Designing an antibody Fv against a YafQ family toxin

The target is a type II toxin-antitoxin system YafQ family toxin from a Synergistaceae bacterium: MRSVRQTRQTAAFKRDFKREIKRASRHILKERLWGVVAALTMGSPLDPSYRDHPLGGNWRGHRECHIAPDLLLLYYLSEDALTLVRLGSHAELFGL

The starting binder is an antibody Fv: VH: QVQLVQSGAEVKKPGASVKLSCKASGYTSTNYKVHWVRQAPGQSLEWLGWIDFPSGITQYSQKFQDRVTITRDTSARTSYMELSSLRSGDTAVYFCARTTDNPDEGYIAYWGKGTLVTVSS VL: DIQMTQSPDSLAVSLGERATINCKSSQSLFFSSNGKNELAWYQQKPGQPPKVLIYWASTRYSGVPDRFSASGSGTDFTLTISSLQAADVAVYYCHQYLSIRDTFGQGTKVEIK

Binder residues carry H: for the heavy chain or L: for the light chain and are numbered sequentially along each chain; target residues have no prefix. All structures and binding effects here are computed, and none has been tested by experiment.

The site centres on a target loop running from Leu55 to His62, with strand residues Tyr76, Val85 and Arg86 and helical Phe94 nearby. At the start, CDR-H1 and CDR-H3 hydrogen bond to Asn58, CDR-H2 rests against His62 and Tyr76, CDR-L1 covers Leu55 and Gly56, and CDR-L3 holds Arg60. Each design is made from, and compared with, the best so far, called the reference.

1. H:Pro54Glu is predicted to be neutral. In CDR-H2, the proline has no stable contact with the target, whereas the glutamate lies against Trp59 and forms a salt bridge with Arg86. Neighbouring H:Ser55 also gains a hydrogen bond to His62 and contact with Val85. The contacts do not explain why these gains leave the ranking about the same, although the cost of stripping water from charged groups may offset them. The starting design remains the reference.

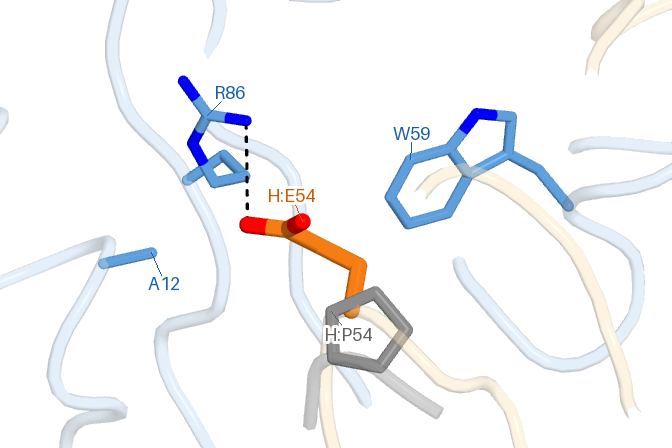
H:Pro54Glu near Ala12, Trp59 and Arg86, with the old side chain in gray, the new one in orange and target residues in blue. In every panel, a dashed line is a polar contact in that particular model; the text follows the consensus of the predictions, so the two can differ.

2. H:Lys33Leu is predicted to weaken binding greatly. This CDR-H1 lysine hydrogen bonds to the backbone of Asn58 and Arg60, which a hydrocarbon side chain cannot do. The leucine variant has no reliable bound pose, so its contacts cannot be read. The starting interface probably depends on the lysine to hold the target loop, and it is retained.

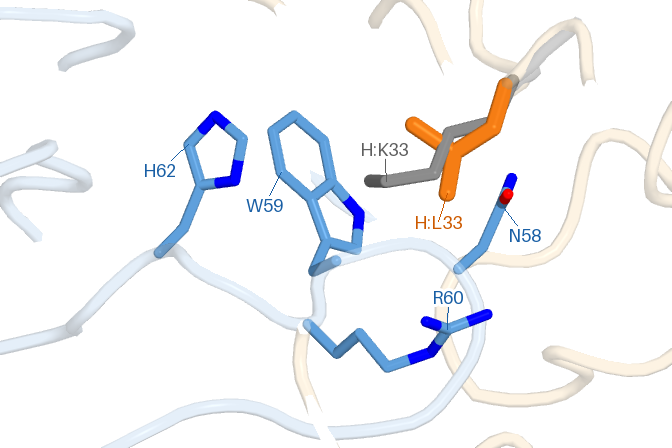
H:Lys33Leu laid onto the reference pose, with Asn58, Trp59, Arg60 and His62.

3. H:Asp101Tyr, H:Pro103Tyr and L:Asp102Tyr together rank far lower. In the reference, H:Asp101 only grazes Asn58, but H:Pro103 shares a backbone hydrogen bond with it and rests on Phe94, while L:Asp102 forms a salt bridge with Arg60. The variant cannot be placed with confidence. Losing the charge pair and reshaping CDR-H3 are both plausible causes, and all three substitutions are dropped.

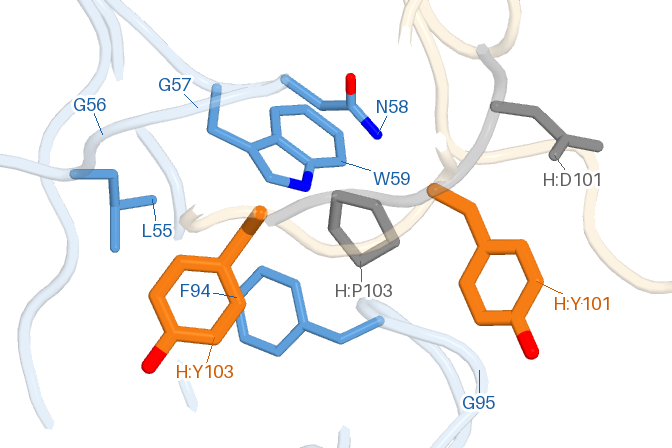
H:Pro103Tyr and H:Asp101Tyr beside the Leu55 to Trp59 stretch, Phe94 and Gly95.

4. Combining H:His35Arg, H:Glu105Asp and L:Tyr97Ile is predicted to be deleterious. H:His35 originally brushes Arg60, H:Glu105 brushes Gly57 and Asn58, and the backbone of L:Tyr97 hydrogen bonds to Arg60. No dependable pose emerges for the variant. A new arginine close to Arg60 could be repelled, but the other changes may matter as much. The reference stands.

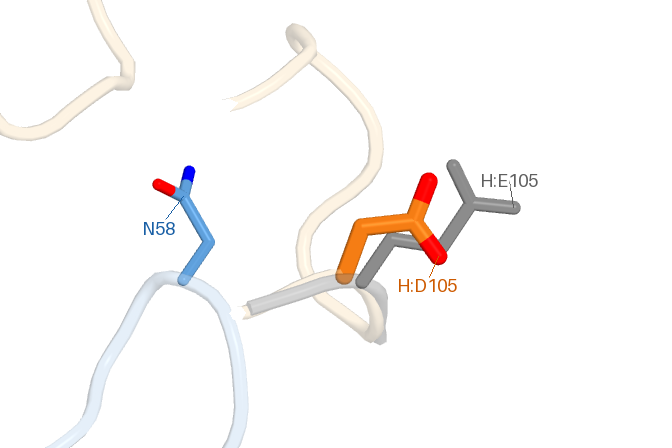
H:Glu105Asp beside Asn58.

5. L:Ile100Tyr ranks lower and is not kept. The isoleucine in CDR-L3 makes only slight contact with Arg60 and Gly61, and with tyrosine the placement of the binder becomes uncertain. So light a contact explains little. Perhaps the larger ring disturbs the flanking L:Ser99 and L:Asp102, both of which engage Arg60.

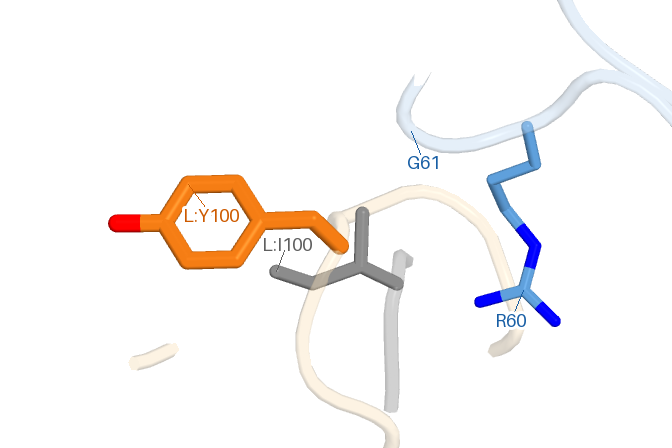
L:Ile100Tyr near Arg60 and Gly61.

6. With H:Asp52Glu, L:Phe31Tyr and L:Asp102Tyr, predicted binding is much weaker. The original residues respectively lie against His62, cover Leu55 and Gly56, and pair with Arg60; the variant gives no trustworthy complex. As in design 3, the acidic partner of Arg60 is removed, which casts suspicion on L:Asp102Tyr without isolating it. Nothing is carried forward.

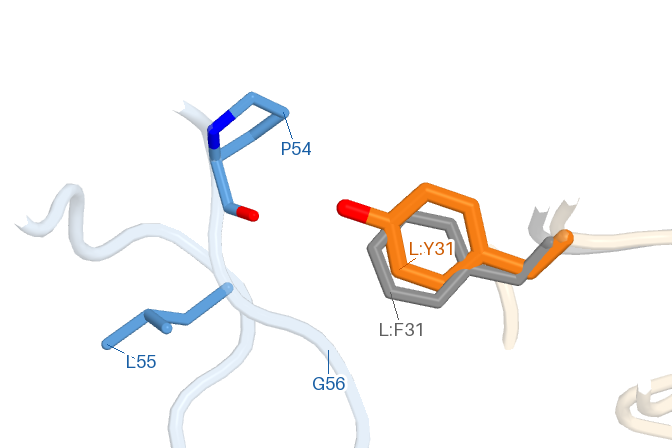
L:Phe31Tyr overlaid on the reference pose, beside Pro54, Leu55 and Gly56.

7. H:Ile57Ser, H:Gly106Tyr and L:Phe31Ile are jointly predicted to be strongly deleterious. H:Ile57 supplies a nonpolar surface for His62 and Tyr76, L:Phe31 does so for Leu55 and Gly56, and H:Gly106 just reaches Gly57, Asn58 and Arg60. The new pose is unresolved. Shrinking the packing side chains could leave gaps, while a ring in place of glycine could crowd the target loop. The set is discarded.

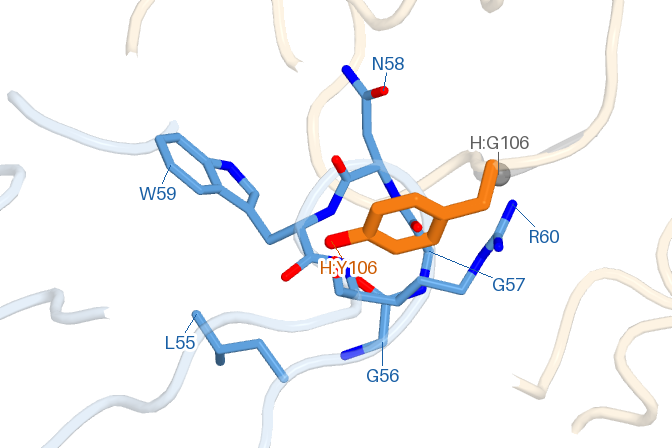
H:Gly106Tyr superimposed on the reference pose, with the loop from Leu55 to Arg60.

8. The design carrying H:Tyr32Leu, H:Ile57Leu and H:Pro103Glu ranks far below the reference and is set aside. H:Tyr32 has only marginal contact with Asn58, but the other positions support the packing on His62, Tyr76 and Phe94. Again there is no credible pose to inspect. A charged glutamate seems a poor partner for Phe94, though its share of the loss is unknown.

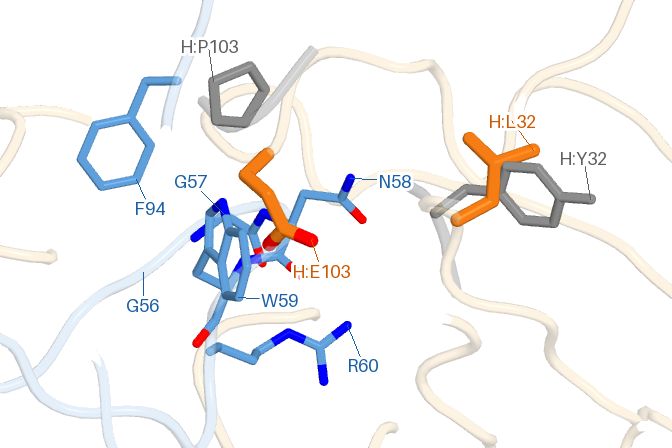
H:Pro103Glu and H:Tyr32Leu placed on the reference pose, near the Gly56 to Arg60 stretch and Phe94.

9. H:Pro103Asn alone is predicted to weaken binding sharply. The contacts of proline with Asn58 and Phe94 give way to an uncertain pose. Asparagine could in principle make a backbone hydrogen bond too, so the likely loss is the proline ring, which both restrains CDR-H3 and offers Phe94 a nonpolar face. This reading also fits the tyrosine and glutamate in designs 3 and 8. Proline stays.

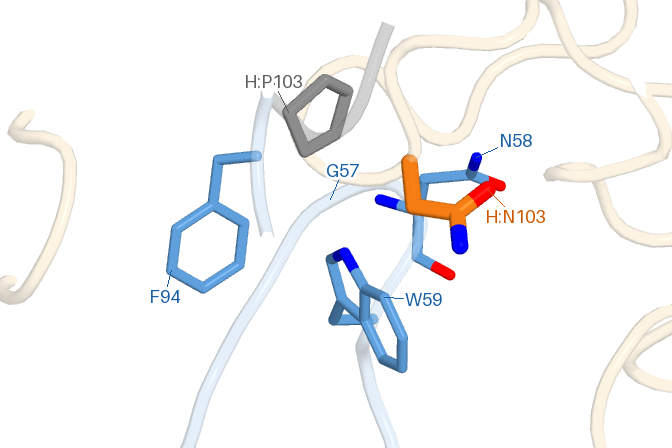
H:Pro103Asn laid onto the reference pose, with Gly57, Asn58, Trp59 and Phe94.

10. H:Asp52Asn is predicted to strengthen binding and becomes the reference. Aspartate simply lies against His62; asparagine keeps that contact, adds Trp59 and hydrogen bonds to the backbone of Asn58. An amide can donate a hydrogen bond where a carboxylate cannot, and it is easier to bury, which probably accounts for the gain. Nearby, H:Pro54 now meets Trp59 and H:Ser55 hydrogen bonds to His62. H:Lys33 gives up its bonds to the backbone of Asn58 and Arg60 and instead leans on Asn58.

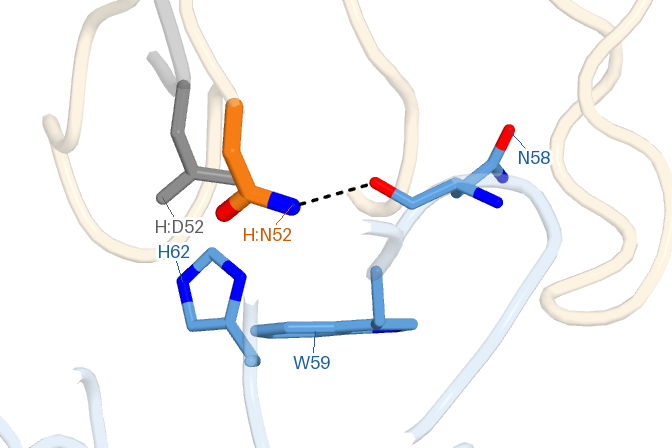
H:Asp52Asn among Asn58, Trp59 and His62.

11. H:Asn52Thr, H:Ser55Met and L:Leu98Tyr rank much lower as a group. Threonine loses the hydrogen bond to Asn58 and the contact with Trp59, and scarcely reaches His62. Methionine trades the serine's bond to His62 for packing against Ala12, Val85 and Arg86. The tyrosine preserves a backbone hydrogen bond to Arg60 and adds packing there. The extra surface apparently cannot make up for the lost polar contacts of CDR-H2, so design 10 remains the reference.

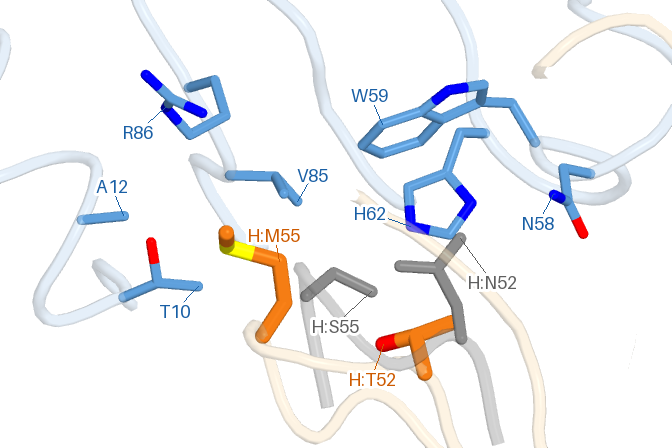
H:Ser55Met and H:Asn52Thr with Ala12, Asn58, Trp59, His62, Val85 and Arg86.

12. H:Lys33Leu, now on the H:Asn52 background, is predicted to be beneficial and is carried forward. Both side chains rest against Asn58. Unlike in design 2, the lysine has no backbone hydrogen bonds left to lose, and H:Asn52 is already bonded to the loop. Leucine probably provides similar packing without the cost of burying a charge. The same substitution can thus have opposite effects depending on its neighbours.

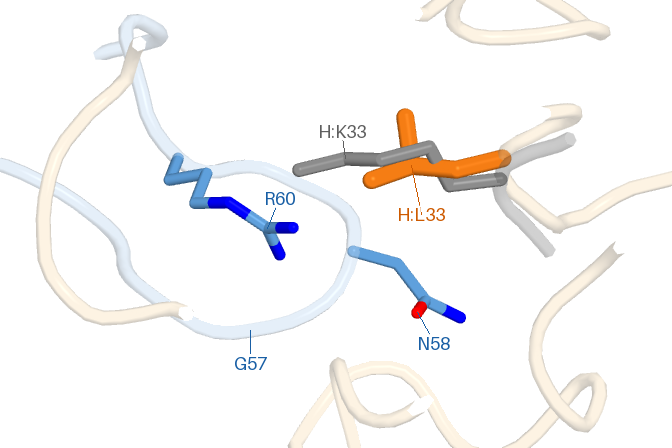
H:Lys33Leu beside Gly57, Asn58 and Arg60.

13. Together, H:Ser55Thr, L:Ser99Asp and L:Asp102Glu are predicted to weaken binding substantially. Threonine touches Trp59 and Val85 but, despite its hydroxyl, loses the hydrogen bond to His62. L:Asp99 loses the serine's backbone hydrogen bond to Arg60, while L:Glu102 maintains the salt bridge. Packing around Arg60 increases, yet the missing hydrogen bonds seem to count for more. Design 12 is still the reference.

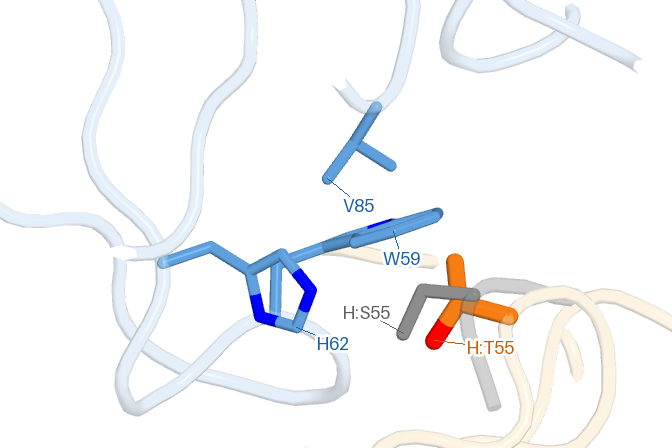
H:Ser55Thr near Trp59, His62 and Val85.

14. H:Pro54Glu, H:Tyr107Phe and L:Glu38Gln rank higher, and all three enter the reference. The glutamate keeps the proline's contact with Trp59 and adds packing and a salt bridge with Arg86. Position H:107 has no stable target contact before or after, and L:Gln38 loses a faint one with Gly57. Elsewhere, H:Ser55 settles against His62 and the backbone of H:Gly106 hydrogen bonds to Asn58. The salt bridge is a tempting explanation, but it also forms in design 1 without benefit, so the changed background or the other substitutions may be responsible.

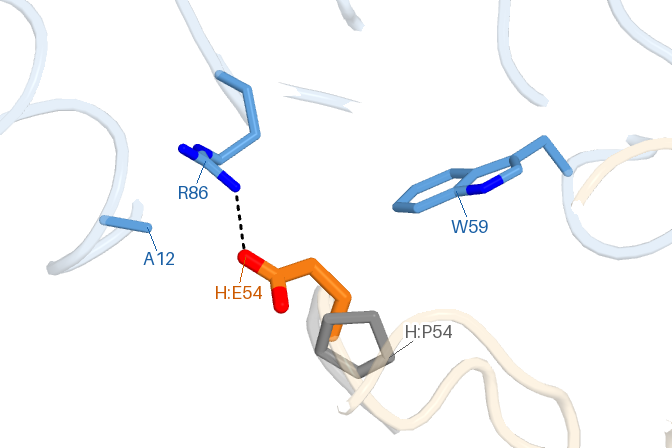
H:Pro54Glu with Ala12, Trp59 and Arg86.

15. The combination of H:Ser55Ala, H:Thr100His and H:Asp104Glu is predicted to be deleterious and is not adopted. Alanine still touches Val85 but loses both the hydrogen bond and the packing with His62. H:His100 preserves the backbone bond to Asn58, and H:Glu104 grazes Gly57 as aspartate does, although H:Thr99 no longer packs against Asn58. The missing serine hydroxyl is a likely contributor, but it is not tested alone.

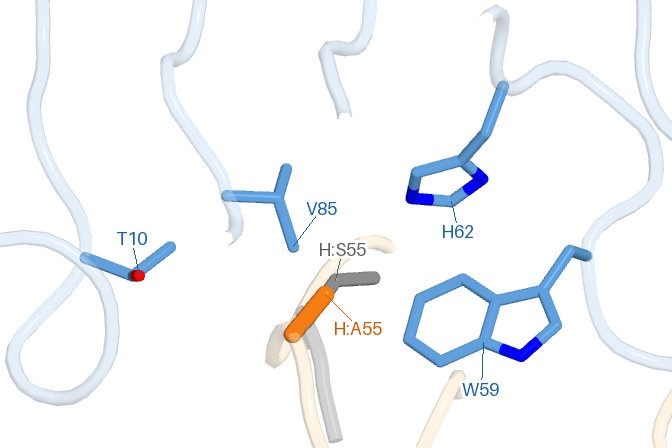
H:Ser55Ala near Thr10, Trp59, His62 and Val85.

16. H:Ser55Arg ranks far lower, leaving the reference unchanged. Arginine retains contact with Val85 but loses His62. H:Asn52 also loses its packing on Trp59 and His62, and H:Asn31 its bond to the backbone of Leu93, despite some new contacts to Asn58 and Arg60 elsewhere. A long cation near Arg86 probably displaces CDR-H2. Methionine, threonine, alanine and arginine all forfeit the hydrogen bond to His62, suggesting that this spot needs the small size and hydroxyl of serine together.

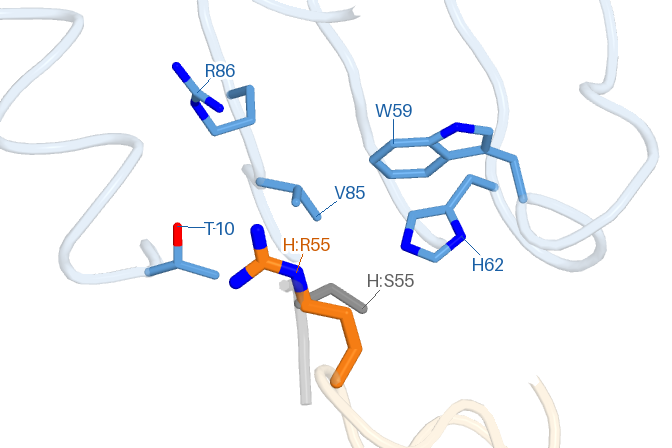
H:Ser55Arg among Thr10, Trp59, His62, Val85 and Arg86.

The best overall is design 14, which carries H:Lys33Leu, H:Asp52Asn, H:Pro54Glu, H:Tyr107Phe and L:Glu38Gln. It ranks far above the start and has a confidently predicted interface.

Its sequence is: VH: QVQLVQSGAEVKKPGASVKLSCKASGYTSTNYLVHWVRQAPGQSLEWLGWINFESGITQYSQKFQDRVTITRDTSARTSYMELSSLRSGDTAVYFCARTTDNPDEGFIAYWGKGTLVTVSS VL: DIQMTQSPDSLAVSLGERATINCKSSQSLFFSSNGKNQLAWYQQKPGQPPKVLIYWASTRYSGVPDRFSASGSGTDFTLTISSLQAADVAVYYCHQYLSIRDTFGQGTKVEIK

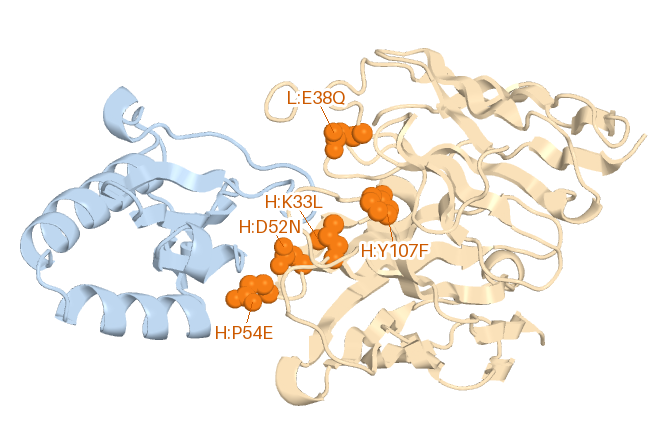
The whole final complex, with the target in pale blue, the binder in pale orange and side chains that differ from the start as orange spheres.

The predictions favor a binder that surrounds Asn58 with hydrogen bonds, from the side chains of H:Asn52 and H:Thr99 and the backbone of H:Asn31 and CDR-H3. Proline at H:103 suits Phe94, and leucine at H:33 is favored once the neutral amide at H:52 is present. His62 is best served by serine at H:55, with nonpolar H:Ile57 against it and Tyr76. Arg60 pairs with an acid at L:102 and the backbone of L:Ser99, while L:Phe31 covers Gly56. Glutamate at H:54 complements Arg86, though its own benefit is unproven. The predictions disfavor replacing H:Pro103 or H:Ser55, placing a bulky ring at L:100, and trading hydrogen bonds to the target loop for extra packing.